The target is a DUF2505 domain-containing protein from Mycobacteriales.

Target sequence: MPRTFEVAVTSPHSTRQVFDAFAATTYWHDRYAAFGSSMTLDELDRTSTPDGESVRLVMTEDLRADRLPSVIARVYPGELKVRTTEHWQVGGDDRVHGTIEITVLGAPGSGRGHARIEPASGGSRMVVDGTVEVRLPLVGGRVESAIGAEFRRLIPDVGRFTTEWIDNHD

Starting binder sequence: ESDYEKFLKALRKLINFIEKNLDDDDDEEEEEEKKKIFDELSEELVDAAIDYMEELRDKNDHHHHHFAIRLLFLVIFVPFAFPER

Folding the sequences together gives this model.
Amino acid sequence: MPRTFEVAVTSPHSTRQVFDAFAATTYWHDRYAAFGSSMTLDELDRTSTPDGESVRLVMTEDLRADRLPSVIARVYPGELKVRTTEHWQVGGDDRVHGTIEITVLGAPGSGRGHARIEPASGGSRMVVDGTVEVRLPLVGGRVESAIGAEFRRLIPDVGRFTTEWIDNHD
Amino acid sequence: ESDYEKFLKALRKLINFIEKNLDDDDDEEEEEEKKKIFDELSEELVDAAIDYMEELRDKNDHHHHHFAIRLLFLVIFVPFAFPER
Repeated sequence: MPRTFEVAVTSPHSTRQVFDAFAATTYWHDRYAAFGSSMTLDELDRTSTPDGESVRLVMTEDLRADRLPSVIARVYPGELKVRTTEHWQVGGDDRVHGTIEITVLGAPGSGRGHARIEPASGGSRMVVDGTVEVRLPLVGGRVESAIGAEFRRLIPDVGRFTTEWIDNHD
Repeated sequence: ESDYEKFLKALRKLINFIEKNLDDDDDEEEEEEKKKIFDELSEELVDAAIDYMEELRDKNDHHHHHFAIRLLFLVIFVPFAFPER
């Protein structure tokens, strides 16, 4: 059974400032350097339409490049990669909407998330809700719960990073 | 014994079990018993991985969450390194 989580993060920056950060290639390179060095930004496409601006990005993390035990690499010859796709869309009333999809290549794990960023007193507020699914018979629920808890902690840390990043790139 | 060492031991146990039992042609009763052992070792590995991840979280506040998610995904891969029958 998939595990659902929700988290809210406040920011002193406008919804536009946060969107512009997500639409910048340098933001993602700096973010990956801060949180992990094995990520590759495969695609970042910024699009303007009559309905508003959007950005789509695709990232791949190579788990074999990690400092984790190499014993898995000796016995598992296949790819060990996590692919993340994010889409962020400017909407009406200074709102920004996001979708996040995470797929583990070669294993039965996935995640989906939705985000909304709204104007708020003193800046903006982002609410992220997501679902983690691990299709393992006996341990899937416990792994889902553990991953969800880590996402709930990760999202505020990313928020603090993003605030600092925008401050240093004004 | 550190949580990392417990994690490595659980991982080695599961890998050794898989390698030892990969080539057998088993009857239904023997296969069911091996499946129970596999499930038990998989659960032990997941428990140890979660414990290690929580230890990292207590000690490392900047890189922990992304690293912990990667660790959990790696733990998932070991049971599927050897396809189920």

Every structure and outcome described here is a prediction, and none rests on a binding measurement.

The first candidate carries I15F/I50V. In the starting binder, which is the initial baseline, Ile15 rests on the target's Val75 and Ile50 on its Arg142 and Ala146. The candidate ranks lower. It has no reliable modelled pose, so contacts cannot say which swap is responsible.

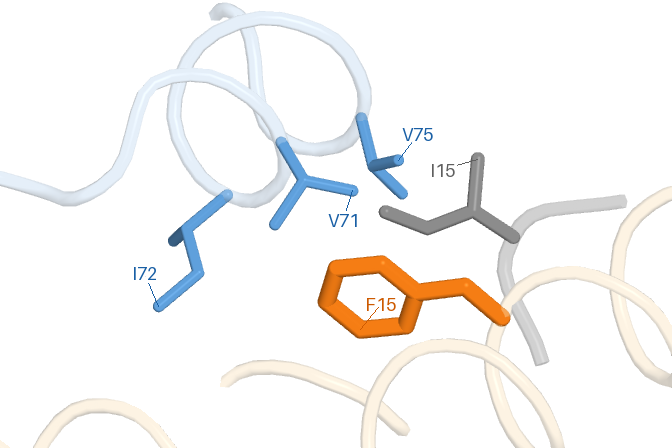
I15F beside target Val71, Ile72 and Val75, with the old side chain gray, the new one orange and target residues blue. The close-ups each come from a single predicted structure, whose polar contacts are dashed; the discussion ignores those that don't recur across predictions.

D39E/L74F/F82L alters Asp39, which lies against target Leu138; Leu74, against target Leu63 and Leu68; and Phe82, a loop residue grazing target Val75. The combination is predicted to be neutral and is not kept. Phe74 meets target Leu68 and Ile72, binder Glu19 pairs with target Arg74, and Glu39 and Leu82 make no lasting contact. Gains and losses may cancel.

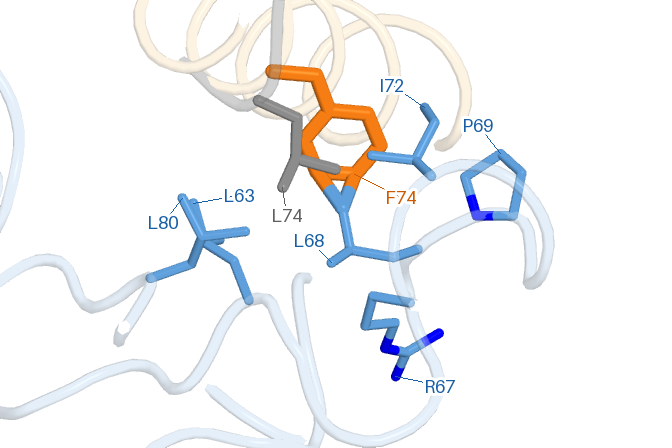
L74F near target Leu63, Leu68 and Ile72.

M53R replaces a methionine in the binder's second helix that leans on target Glu150. The swap is predicted to stabilize the complex and enters the baseline. Arg53 packs against target Ala146 and Glu150 and forms a salt bridge with the latter, while the Glu19 pairing appears again. Arginine probably suits the site by adding a complementary charge to a long, methionine-like stem, despite the like charge of target Arg153 nearby.

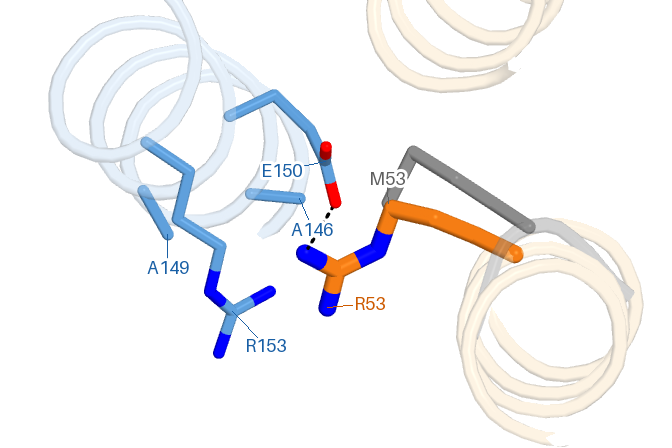
M53R with target Ala146, Glu150 and Arg153.

In F7Y/F80W, the outgoing Phe7 only brushes target Pro69, while Phe80 sits on target Ala107 and Pro108. This candidate ranks far lower. No dependable pose emerges; both side chains grow and gain a polar group, but the cause remains open.

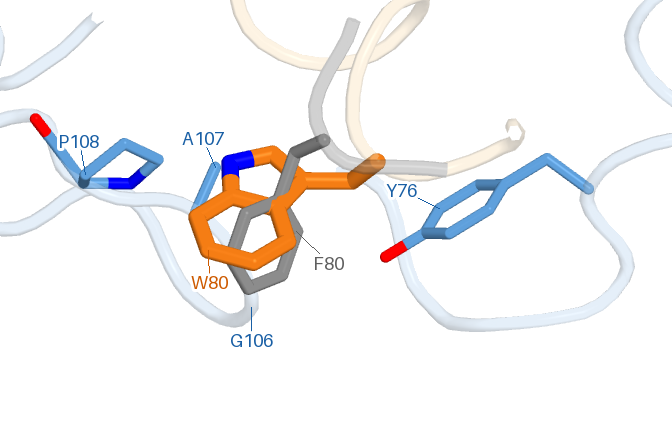
F80W near target Tyr76, Ala107 and Pro108.

I50V/R70K/F77L shortens Ile50, beside target Arg142 and Ala146; Arg70, beside target Leu63; and Phe77, nestled among target Tyr76, Leu80, Val104 and Ala107. The set is predicted to be strongly deleterious. Its placement is uncertain, although trimming several packed side chains could plausibly loosen the fit.

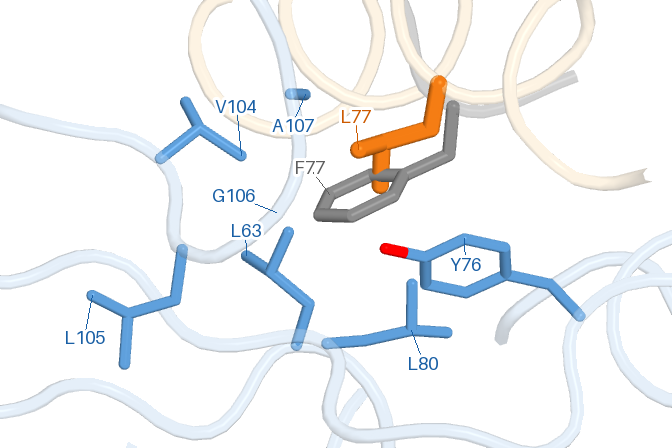
F77L among target Tyr76, Leu80, Val104 and Ala107.

F7L/I50V combines a swap at the binder's light contact with target Pro69 and another at its contact with target Arg142 and Ala146. The pair ranks lower, without a trustworthy pose. Every candidate containing Val50 has lost ground, which casts suspicion on that swap, though it never appears alone.

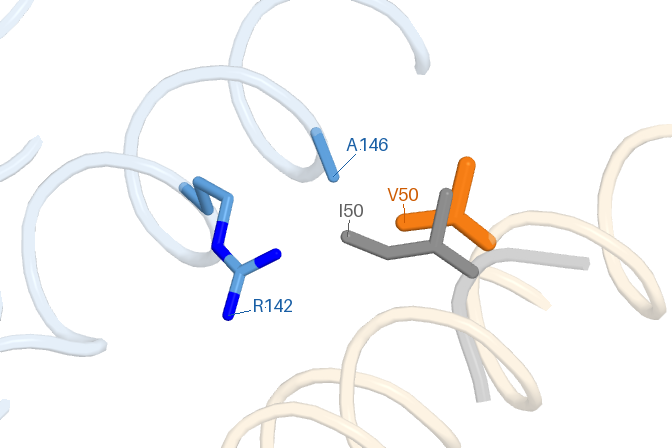
I50V next to target Arg142 and Ala146.

D47N/H66M changes Asp47, which forms a salt bridge with target Arg142, and His66, which touches target Phe35 and hydrogen-bonds to target Glu61. The candidate is predicted to stabilize the complex greatly and becomes the baseline. Met66 lies against target Phe35 and Leu154. Asn47 holds Arg142 by a hydrogen bond, and binder Asp51 takes over the salt bridge, while a few packing contacts shift elsewhere. Flexible, nonpolar methionine may suit its hydrophobic neighbours better than histidine, but the two swaps share the credit.

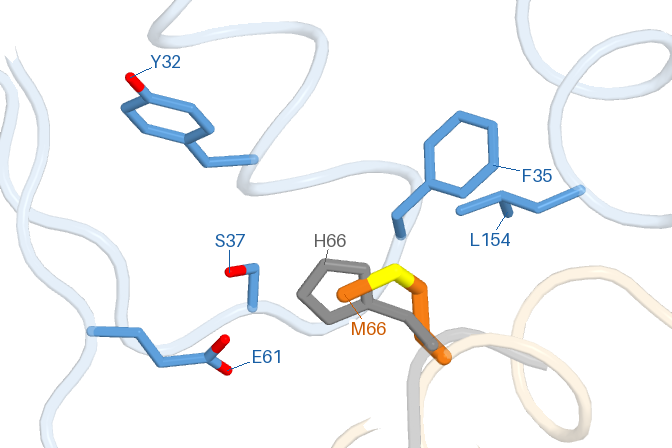
H66M with target Phe35, Glu61 and Leu154.

R53D/L71F/F80Y replaces Arg53, the partner of target Glu150; Leu71, which skims target Leu68; and Phe80, now against target Pro108 and Leu136. A large destabilization is predicted. There is no reliable pose to inspect, but aspartate would turn the attraction to Glu150 into repulsion.

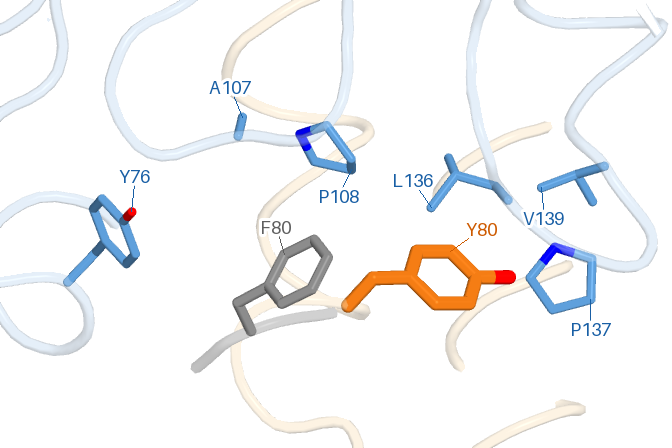
F80Y near target Pro108 and Leu136.

The swaps E43D/D61R/R70H involve Glu43, packed against target Leu138 and Val139; Asp61, a loop residue with no stable partner; and Arg70. That arginine covers target Leu63, forms a salt bridge with target Glu61 and hydrogen-bonds to the backbone of target Gly36. The candidate ranks far lower and cannot be placed with confidence. Histidine, shorter and mostly uncharged, is unlikely to reproduce this network, though the other swaps may contribute.

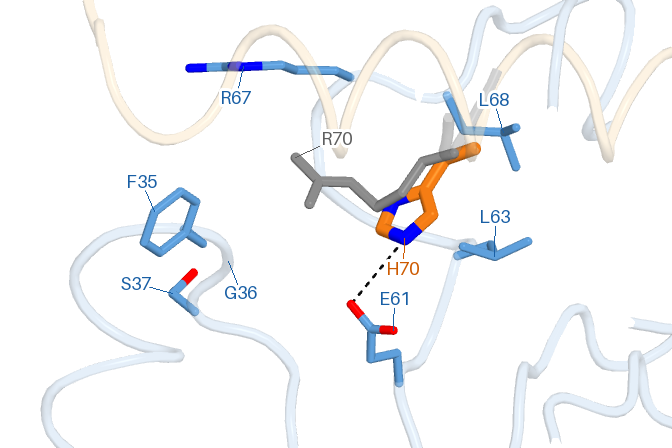
R70H with target Gly36, Glu61 and Leu63.

With I50Y/F67L, the residues exchanged are Ile50, currently against target Arg142 and Val143, and Phe67, against target Leu68 and Pro69. The predicted effect is strongly deleterious. With the pose unresolved, crowding by tyrosine and loss of the phenylalanine's packing are both only possibilities.

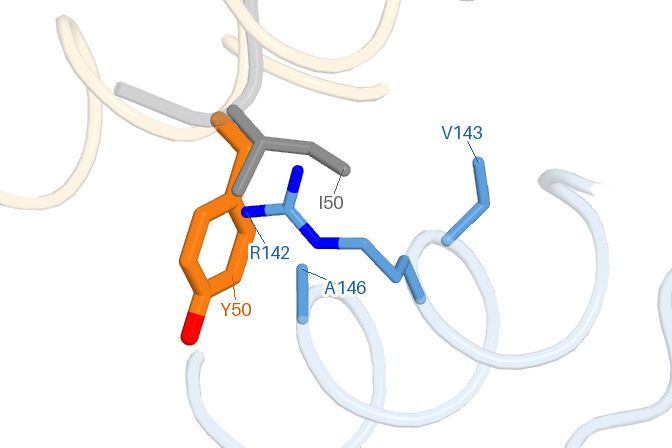
I50Y laid onto the baseline's pose, beside target Arg142, Val143 and Ala146.

F80N on its own replaces the ring that covers target Pro108 and Leu136. It ranks lower. Asn80 makes only glancing contact with target Tyr76, Ala107 and Pro108, and binder Phe73 loses touch with target Phe151. The likely cost is nonpolar packing given up with nothing to replace it.

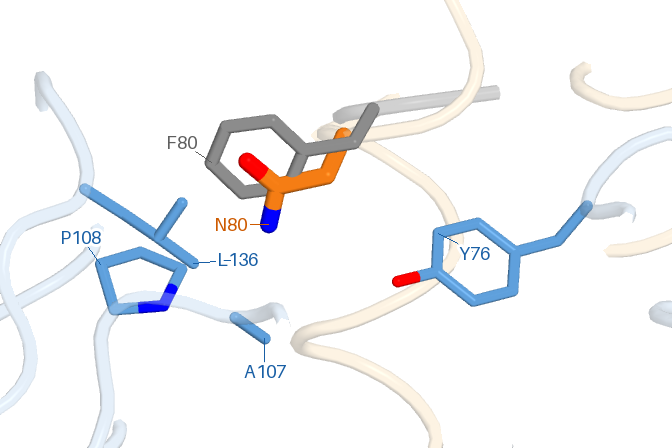
F80N near target Tyr76, Ala107, Pro108 and Leu136.

F77V removes the binder's ring from a pocket formed by target Tyr76, Leu80, Val104, Leu105 and Ala107. The swap is predicted to destabilize the complex. Val77 reaches only Tyr76 and Leu80, and binder Phe73 and Leu74 lose contacts too, although binder Val46 and Ile76 gain some. Valine is hydrophobic but apparently too small to fill this pocket.

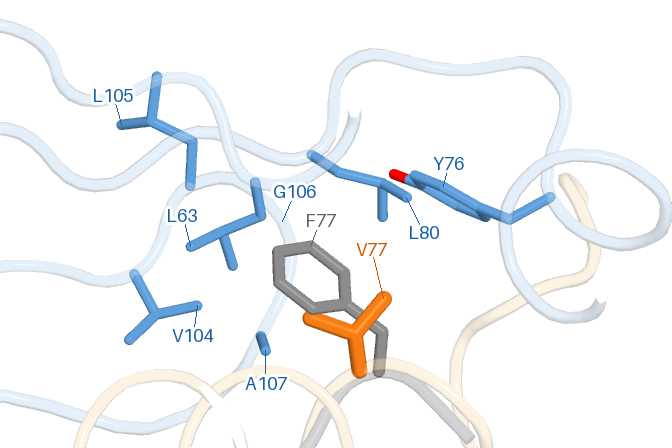
F77V among target Tyr76, Leu80, Val104, Leu105 and Ala107.

L11F/R70H enlarges Leu11, which rests on target Val71 and Ile72, and replaces Arg70 at target Gly36, Glu61 and Leu63. This pair ranks far lower. Phe11 keeps its neighbours and adds target Val75, whereas His70 retains only Leu63. The lost salt bridge and backbone hydrogen bond offer the readiest explanation, but packing also shifts along the binder's first two helices, so Phe11 may share the blame.

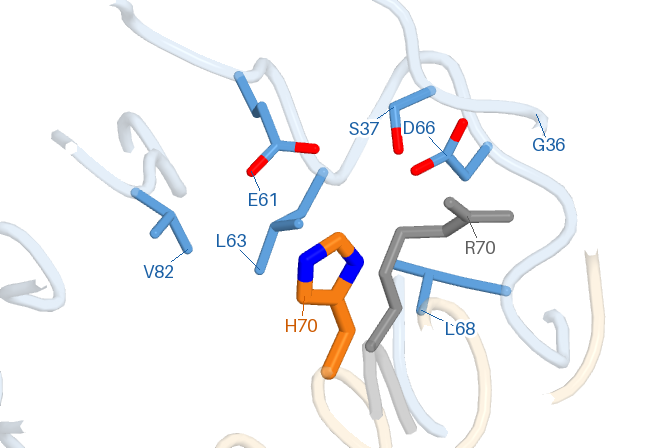
R70H with target Gly36, Glu61 and Leu63.

In H62M/I76K/F77Y, His62 starts out hydrogen-bonded to the backbone of target Ala34 and touching target Phe35 and Asp157. Ile76 contacts target Pro108, Val134 and Val143, and Phe77 fills its pocket by target Leu80 and Val104. The candidate is predicted to destabilize the complex severely. No convincing pose results, but burying a lysine charge and a tyrosine hydroxyl among nonpolar residues would be expected to cost stability.

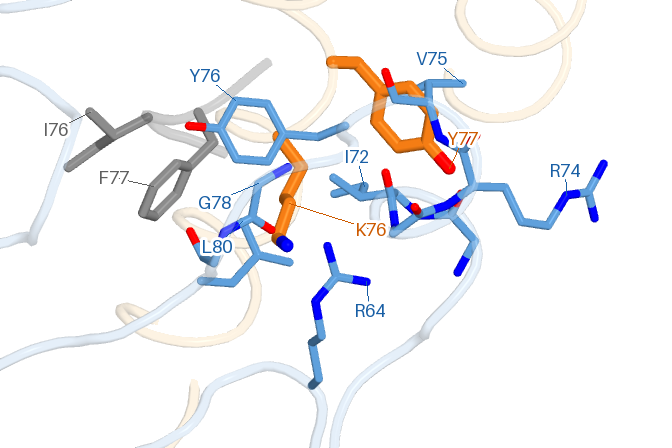
F77Y and I76K laid onto the baseline's pose, with target residues including Val75, Tyr76 and Leu80.

M66Q/I69L/F77I alters the binder's third helix at Met66, on target Phe35 and Leu154; Ile69, on target Glu150, Phe151 and Leu154; and Phe77, in the same pocket. It ranks lower. Gln66 scarcely reaches its neighbours, Leu69 trades Leu154 for target Ile147, and Ile77 keeps only target Leu80 and Val104. Thinner hydrophobic packing is the probable reason, consistent with the result for valine at position 77.

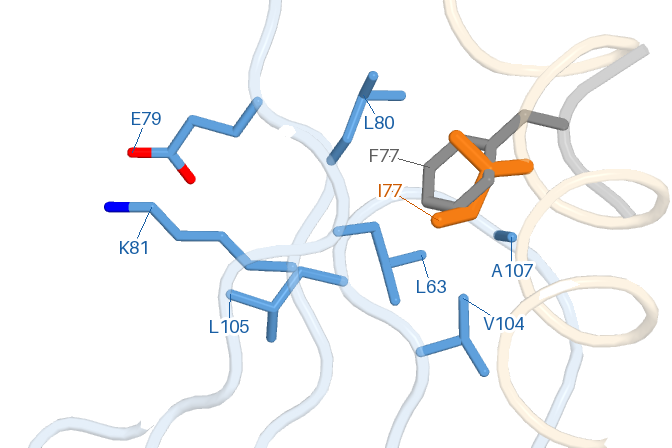
F77I near target Leu80, Val104, Leu105 and Ala107.

F7D/R70K/F80L exchanges Phe7, at the edge of target Pro69; Arg70, bonded to target Gly36 and Glu61; and Phe80, on target Pro108 and Leu136. The changes are predicted to be highly deleterious, and no pose is well supported. Lysine preserves the charge but lacks arginine's flat array of hydrogen-bond donors, which may matter here. Aspartate at position 7 might also disturb the binder's own fold.

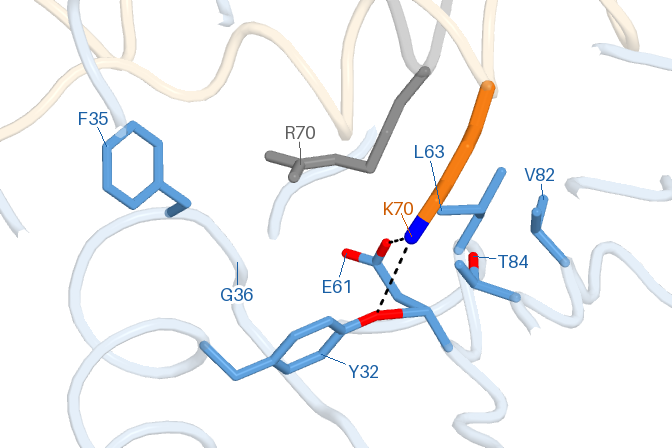
R70K with target Gly36, Glu61 and Leu63.

N47D/P79I/F80D changes Asn47, hydrogen-bonded to target Arg142; Pro79, against target Leu136; and Phe80, against target Pro108 and Leu136. The combination is predicted to be beneficial and becomes the baseline. Asp47 restores its salt bridge with Arg142, Ile79 stays on Leu136 and Asp80 packs against Pro108. Binder Leu8 and Ile15 gain contacts, while binder Glu43 and Ile50 lose some. The salt bridge and a more regular helix without proline may outweigh the lost ring. Since F80N alone ranks lower, Asp80 itself need not be an improvement.

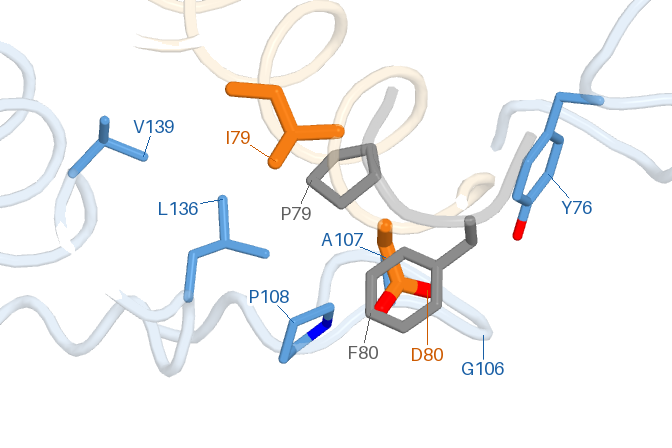
F80D and P79I near target Pro108 and Leu136.

This candidate is the best overall. It ranks far higher than the starting binder, has a confidently predicted interface and carries M53R/H66M/P79I/F80D, with position 47 back to aspartate.

Final binder sequence: ESDYEKFLKALRKLINFIEKNLDDDDDEEEEEEKKKIFDELSEELVDAAIDYREELRDKNDHHHHMFAIRLLFLVIFVIDAFPER

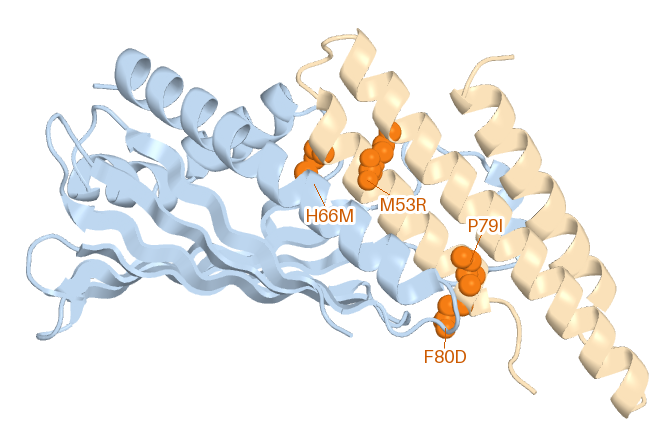
The final complex, with the target pale blue, the binder pale orange and side chains that differ from the start as orange spheres.

The predictions favor a binder whose third helix lays hydrophobic side chains along the target. Phe77 fills the pocket around target Tyr76, Leu80 and Val104, and every candidate replacing it ranks lower. Binder Ile69, Leu72, Phe73 and Ile76 extend this surface over target Phe151, Ile147, Val82 and Val134. Methionine appears to suit position 66, beside target Leu154, and isoleucine position 79, on target Leu136, although neither swap is isolated. From the first helix, binder Leu8, Leu11 and Ile15 cover the target's patch from Pro69 to Val75.

Around this core, the predictions favor complementary charges: binder Arg53 and Arg57 for target Glu150, binder Arg70 for target Glu61, binder Asp47 for target Arg142 and binder Glu19 for target Arg74. They argue against shrinking Phe77 or removing the Phe80 ring with no compensating change. On the weaker evidence of combined swaps, they also disfavor replacing Arg70 or Ile50, placing an acid at position 53 and burying a charge at position 76.